Interviewer: The target is an ASCH domain-containing protein from Micrococcales, or possibly one domain of it: MQQVGFAEGYFDAVSVGTKATTVRWKENIAPGAARFVFGARSLRGRVESVTSHAAATLTAEQADAPPGTDMREFVEALRRNYYAEMPDDAVVEVVRFVVERDDENSG

The starting binder is: NLLEKYKLSPKNSPEELYEIARKAYEEEGSLEVVREAFKYVIKMYEVHGSKDPDGPETLKLDYYMKKLLEMIVELENQ

Modelled complex:
């Protein structure tokens, strides 16, 4: 089962379902069962879709960001924070996922 | 349209986004406006939070993100 890592601060938003999209580069994420990992905690769920987009033209709507979001700044933050070697012509993946919502989230 | 009445912008501060959402929550019970405000705040957190997880800007964004999420949960559990 693939693992998809998140910063610990996202746990509640992912658990409730208000964050259901993440933008990745070269992480080999595919549709199917997944474990979403937040430090010592995890949630079981499923990757519903993975769509590829040129980083240079990624839109706010494609990234599940609100209208008017500065998408150049967003992509630069991805590079700065996570993917120092991401080229200007990179293809990024928009990952859409769902989390199993039972109280014990046990496999 | 409540999103037109309670206009949100990426140029708003986290404090302004929260106050707009709080008004929409109290006046209309608007899950739509609160969710939209949350989208702005979580994007700000995604841009800034991982760079300096203990910085004052990150802590402020985390605070407002949690407050907005509480409203979302309350509205969804009615």
């Amino acid at each position: 089962m693939q693992q998809v890592g998140f910063a610990e601060g996202y746990f509640d938003a992912v658990s409730v379902g208000t964050k259901a999209t993440t933008v990745r580069w070269k992480e080999n994420i595919a549709p199917g069962a997944a474990r979403f990992v937040f430090g010592a905690r995890s949630l079981r769920g499923r990757v519903e879709s993975v769509t590829s987009h040129a980083a240079a033209t990624l839109t706010a709507e494609q990234a599940d960001a609100p209208p008017g979001t500065d998408m150049r700044e967003f992509v630069e933050a991805l590079r700065r924070n996570y993917y120092a070697e991401m080229p200007d012509d990179a293809v990024v993946e928009v990952v859409r996922f769902v989390v199993e919502r039972d109280d014990e989230n046990s496999g | 349209n409540l999103l037109e009445k309670y206009k949100l912008s990426p140029k708003n501060s986290p404090e302004e986004l929260y106050e707009i959402a709080r008004k929409a929550y109290e006046e209309e019970g608007s899950l739509e406006v609160v969710r939209e405000a949350f989208k702005y705040v979580i994007k700000m957190y995604e841009v800034h939070g991982s760079k300096d997880p203990d910085g004052p800007e990150t802590l402020k964004l985390d605070y407002y993100m949690k407050k907005l999420l509480e409203m979302i949960v309350e509205l969804e559990n009615q």

Designer: All structures and outcomes here are computed predictions, and none has been confirmed by experiment.

Interviewer: The first edit is L69K, in the binder's third helix. The leucine rests against the target's D12, A13, V16 and T18. How does lysine fare?

Designer: It ranks far worse than the starting design, which remains the parent, and the complex has no reliable placement. Despite the nearby aspartate, this patch is largely nonpolar, so burying a charge there is probably costly.

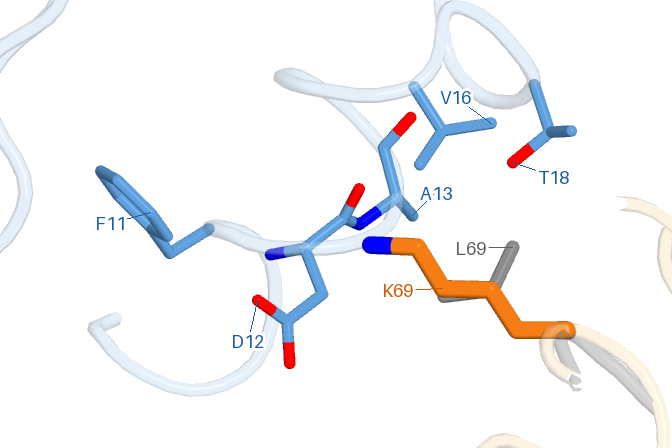
L69K laid onto the parent's pose near target D12, A13, V16 and T18, with the old side chain gray, the new one orange and target residues blue. Throughout, dashed lines are the polar contacts of just the one model drawn; the description keeps to bonds found in a majority of the models.

Interviewer: In the binder's second helix, S50 hydrogen-bonds to the target's N81 and Y82 and lies against that tyrosine. What does S50E do?

Designer: Predicted binding is much weaker, and the pose becomes uncertain. Glutamate is longer, charged and unable to donate a hydrogen bond, so it may not fit where a small hydroxyl does.

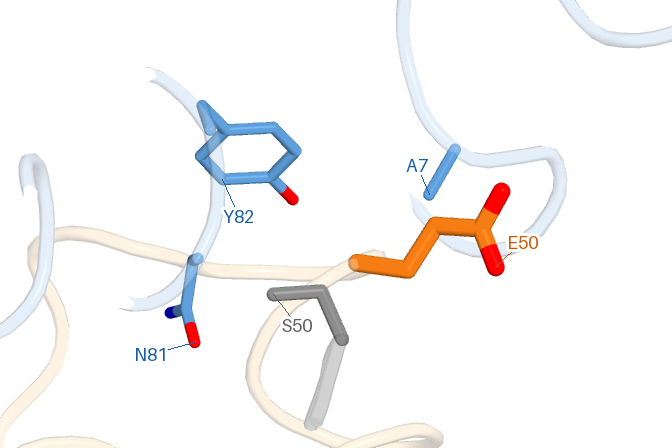
S50E beside target A7, N81 and Y82.

Interviewer: On the same helix, I42 touches the target's Y10 and K19. What about I42Y?

Designer: That design ranks far below the parent, with no dependable pose. The isoleucine sits amid the contact face, where a long, rigid ring may hold the two proteins apart.

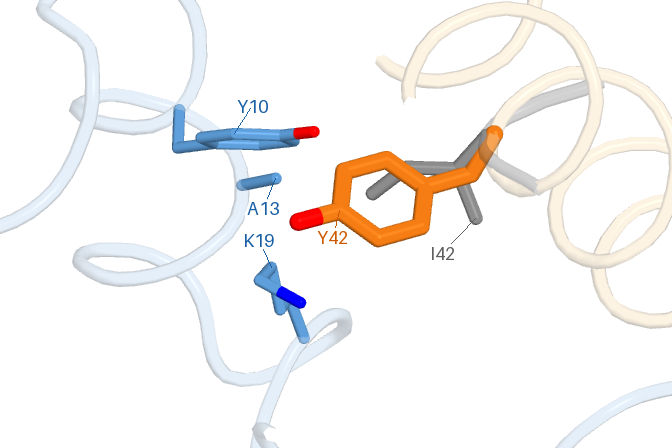
I42Y laid onto the parent's pose, with target Y10, A13 and K19.

Interviewer: Y45L replaces a binder tyrosine that leans on the target's Y10. Does leucine serve as well?

Designer: The edit is predicted to be very harmful, and no clear binding arrangement emerges. Leucine is hydrophobic too, but it likely lacks the reach and flat face that let one tyrosine pair with another.

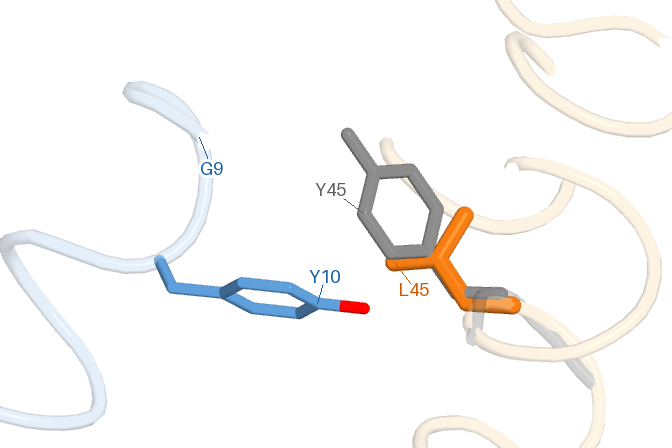
Y45L next to target G9 and Y10.

Interviewer: The binder's E36, also in the second helix, only grazes the target's loop at P66 and P67. How does E36V turn out?

Designer: Much worse in rank, with an uncertain pose. So faint a contact doesn't explain that. Valine is less suited to helices than glutamate, so the cause might lie within the binder.

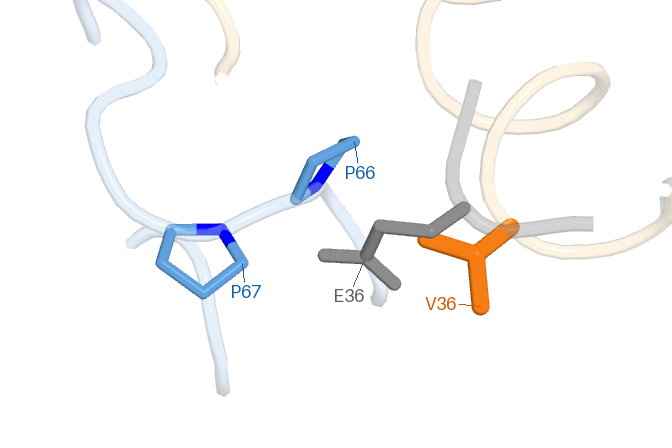
E36V near target P66 and P67.

Interviewer: P53 lies in a binder loop and makes no lasting contact with the target. What happens with P53G?

Designer: It is predicted to bind far more weakly, and the binder has no settled position. The contacts offer no reason. Proline restricts the backbone while glycine frees it, so perhaps this loop steadies the end of the second helix.

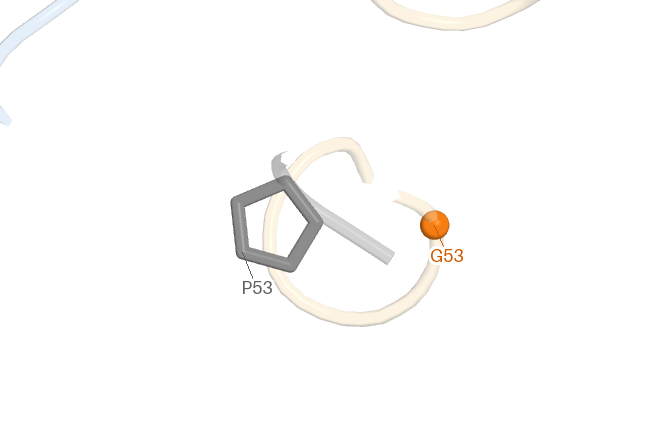
P53G laid onto the parent's pose, with no target residue close enough to draw.

Interviewer: L69F returns to the binder leucine lying on the target's D12, A13, V16 and T18. What does phenylalanine do there?

Designer: It ranks far better and becomes the new parent. The ring rests on the target's D12 and V16, and the interface shifts around it. The binder's I42 gains target A13 and T18, and its K43 gains P66, while its K39 leaves P66 and its I72 leaves T18. A broad nonpolar side chain probably suits this patch where lysine's charge does not, and it may seat the neighboring helix better.

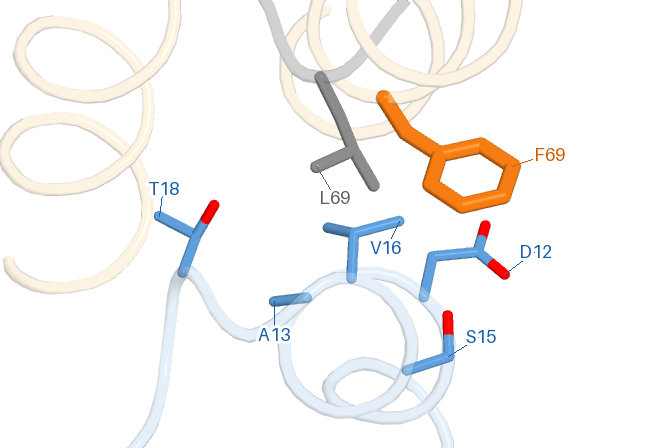
L69F with target D12, A13, S15, V16 and T18.

Interviewer: In this parent, the binder's S50 hydrogen-bonds to the target's N81. How does S50E fare against this background?

Designer: Predicted binding again falls steeply, leaving no trustworthy pose. The same result in both parents suggests a local problem with glutamate's size or charge.

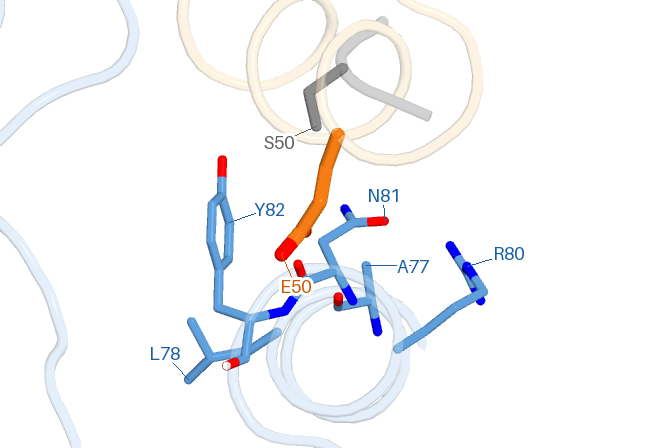
S50E laid onto the parent's pose, among target A77, L78, R80, N81 and Y82.

Interviewer: K43, in the binder's second helix, now lies against the target's A65, P66, T69 and F74. What comes of K43Q?

Designer: This design is predicted to bind more tightly, and it takes over as the parent. Glutamine keeps P66, T69 and F74 but lets go of A65. The lysine has no salt bridge in this uncharged niche, so a neutral side chain may fill it at a lower cost in shed water.

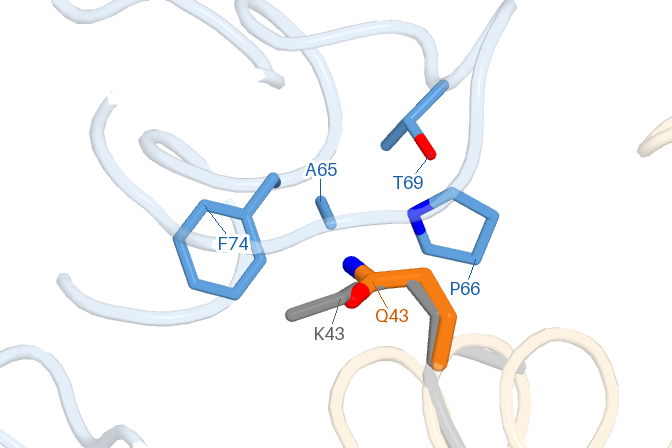
K43Q with target A65, P66, T69 and F74.

Interviewer: F38Y adds a hydroxyl to a second-helix ring that sits on the target's A13 and T18. Does that matter?

Designer: It is predicted to be harmless but no real help, so the parent stays. Tyrosine keeps both contacts and hydrogen-bonds to the backbone of target A13. The binder's K39 forms a salt bridge with target D64, and its I42 trades target K19 for Y10. The new polar bonds may only repay the water they displace.

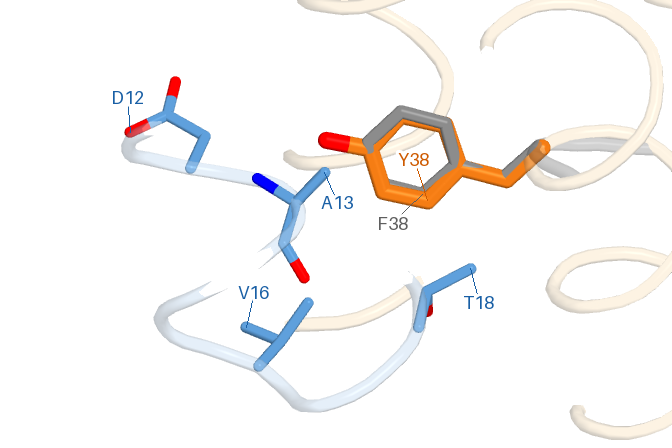
F38Y beside target D12, A13, V16 and T18.

Interviewer: In the parent, the binder's K39 only brushes the target's T18, D64 and P66. What about K39N?

Designer: It ranks far worse. Asparagine settles against target P66, and the binder's I42 moves from target K19 to Y10, which hardly explains so large a drop. Lysine may offer a loose attraction to D64, which it bridges in the starting design, and asparagine is also a poorer helix former.

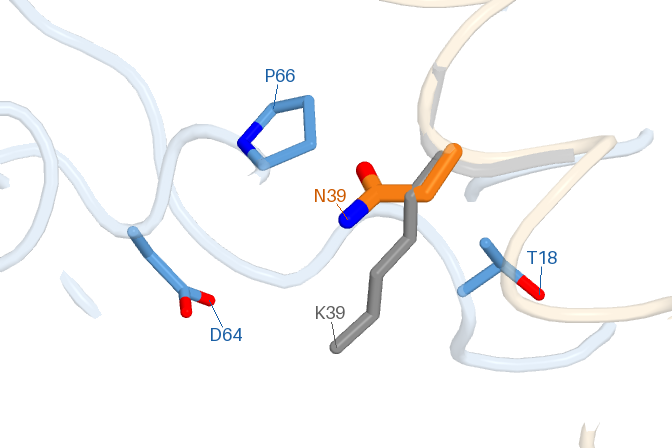
K39N near target T18, D64 and P66.

Interviewer: The binder's V47 nestles against the target's E73, F74 and A77, and has backbone hydrogen bonds with R80 and N81. How does V47T compare?

Designer: Predicted binding is about the same, and the edit isn't kept. Threonine retains E73, A77 and the bond to R80, but loses F74 and N81. The target's Y10 gains the binder's I42 and loses its E46, while the binder's Y45 hydrogen-bonds to the backbone of target G9. Threonine's valine-like shape probably preserves enough of the fit.

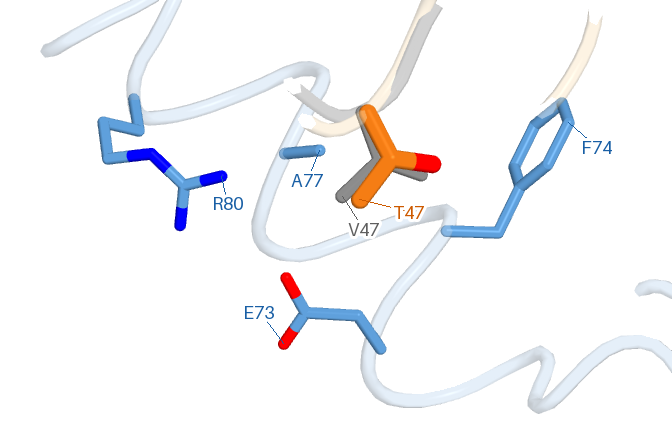
V47T with target E73, F74, A77 and R80.

Interviewer: The binder's K51 touches the target's R80, putting positive charges side by side. What does K51N do?

Designer: It ranks about level with the parent, which stays. Asparagine lies against target N81 and hydrogen-bonds to it. The target's Y10 also gains contact with the binder's I42 and a hydrogen bond from its E46. The repulsion may cost little to begin with, since water can screen charges at an interface's edge.

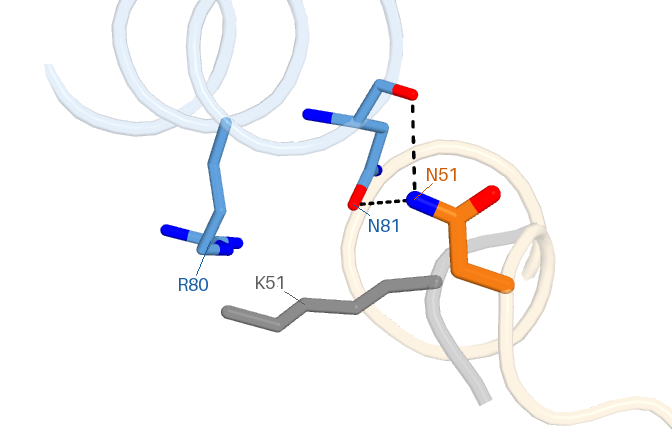
K51N beside target R80 and N81.

Interviewer: R35, in the binder's second helix, hydrogen-bonds to the target's T18 and the backbone of V16. How about R35Y?

Designer: That is predicted to be very harmful. Both bonds vanish, the tyrosine only skims those residues, and the binder's I42 swaps target K19 for Y10. Arginine's flexible reach and hydrogen-bond donors likely suit this turn of the target in a way a stiff ring cannot.

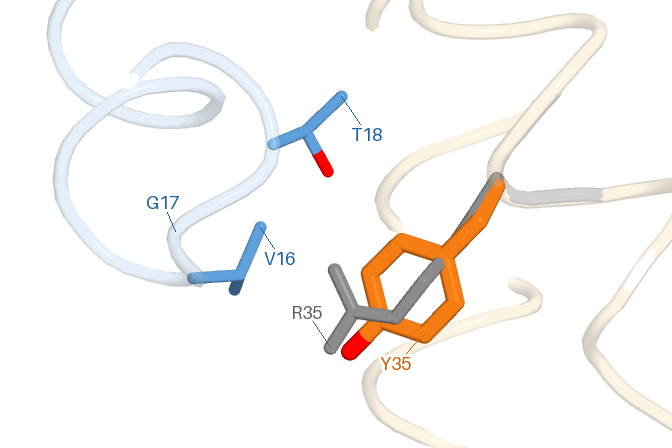
R35Y near target V16, G17 and T18.

Interviewer: The binder's I42 now contacts the target's A13, T18 and K19. What happens with I42W?

Designer: The design ranks far worse and has no convincing pose. Together with the earlier tyrosine, this suggests the site has too little room for a large aromatic side chain.

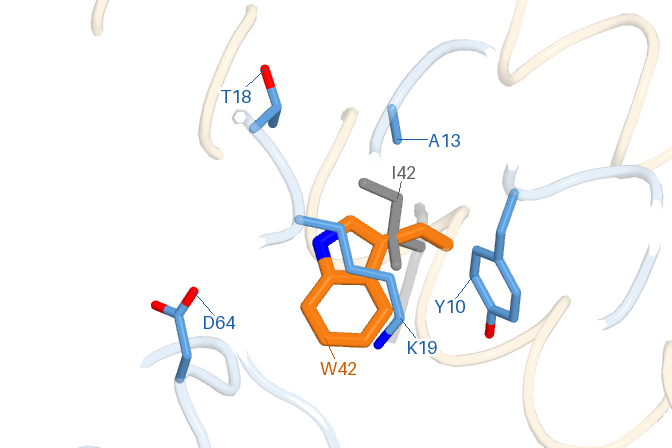
I42W laid onto the parent's pose, with target Y10, A13, T18, K19 and D64.

Interviewer: F38L puts leucine in place of the binder ring on the target's A13 and T18. What is the result?

Designer: Predicted binding is much weaker. Leucine keeps T18 but loses A13. The binder's I42 exchanges target T18 for Y10, its E46 stops packing against Y10, and its V47 leaves target F74. Since tyrosine is tolerated here, the ring's size and shape probably help position the whole helix.

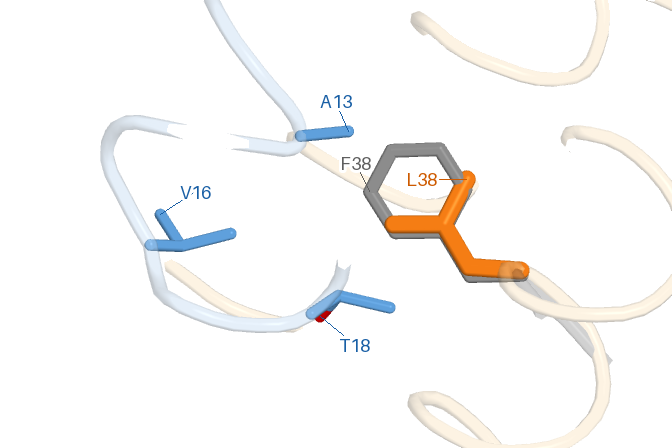
F38L with target A13, V16 and T18.

Interviewer: Which design is best overall?

Designer: The one carrying L69F and K43Q, which ranks far above the start and has a confidently predicted interface. Its sequence is: NLLEKYKLSPKNSPEELYEIARKAYEEEGSLEVVREAFKYVIQMYEVHGSKDPDGPETLKLDYYMKKLFEMIVELENQ

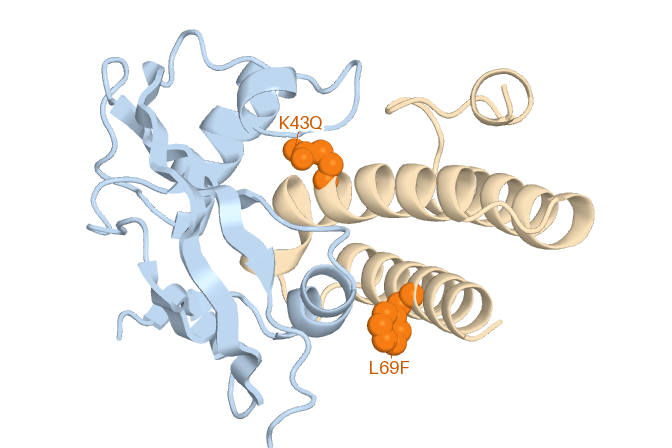
The whole final complex, with the target pale blue, the binder pale orange and the side chains that differ from the start as orange spheres.

Interviewer: So what does this target want from a binder?

Designer: The predictions favor a helix spanning the target's Y10 to K19 stretch and its P66 to Y82 stretch, backed by a second helix covering V16. On the first stretch, they favor rings at binder positions 69, 38 and 45: phenylalanine on D12 and V16, phenylalanine or tyrosine on A13 and T18, and tyrosine on Y10. Position 42 does better with compact isoleucine, and 35 with an arginine that hydrogen-bonds to the target. The binder's E46 forms a salt bridge with target K19, though no edit tests it.

Along the other stretch, they favor neutral glutamine at binder position 43, valine or threonine at 47 and a small serine at 50, while 51 accepts lysine or asparagine.

They disfavor lysine at binder position 69, glutamate at 50, large rings at 42, leucine at 38 or 45 and tyrosine at 35. Extra hydrogen bonds don't necessarily improve the rank. Nor is a residue free to change because it makes little contact: the edits to the binder's E36, K39 and P53 all sharply weaken predicted binding.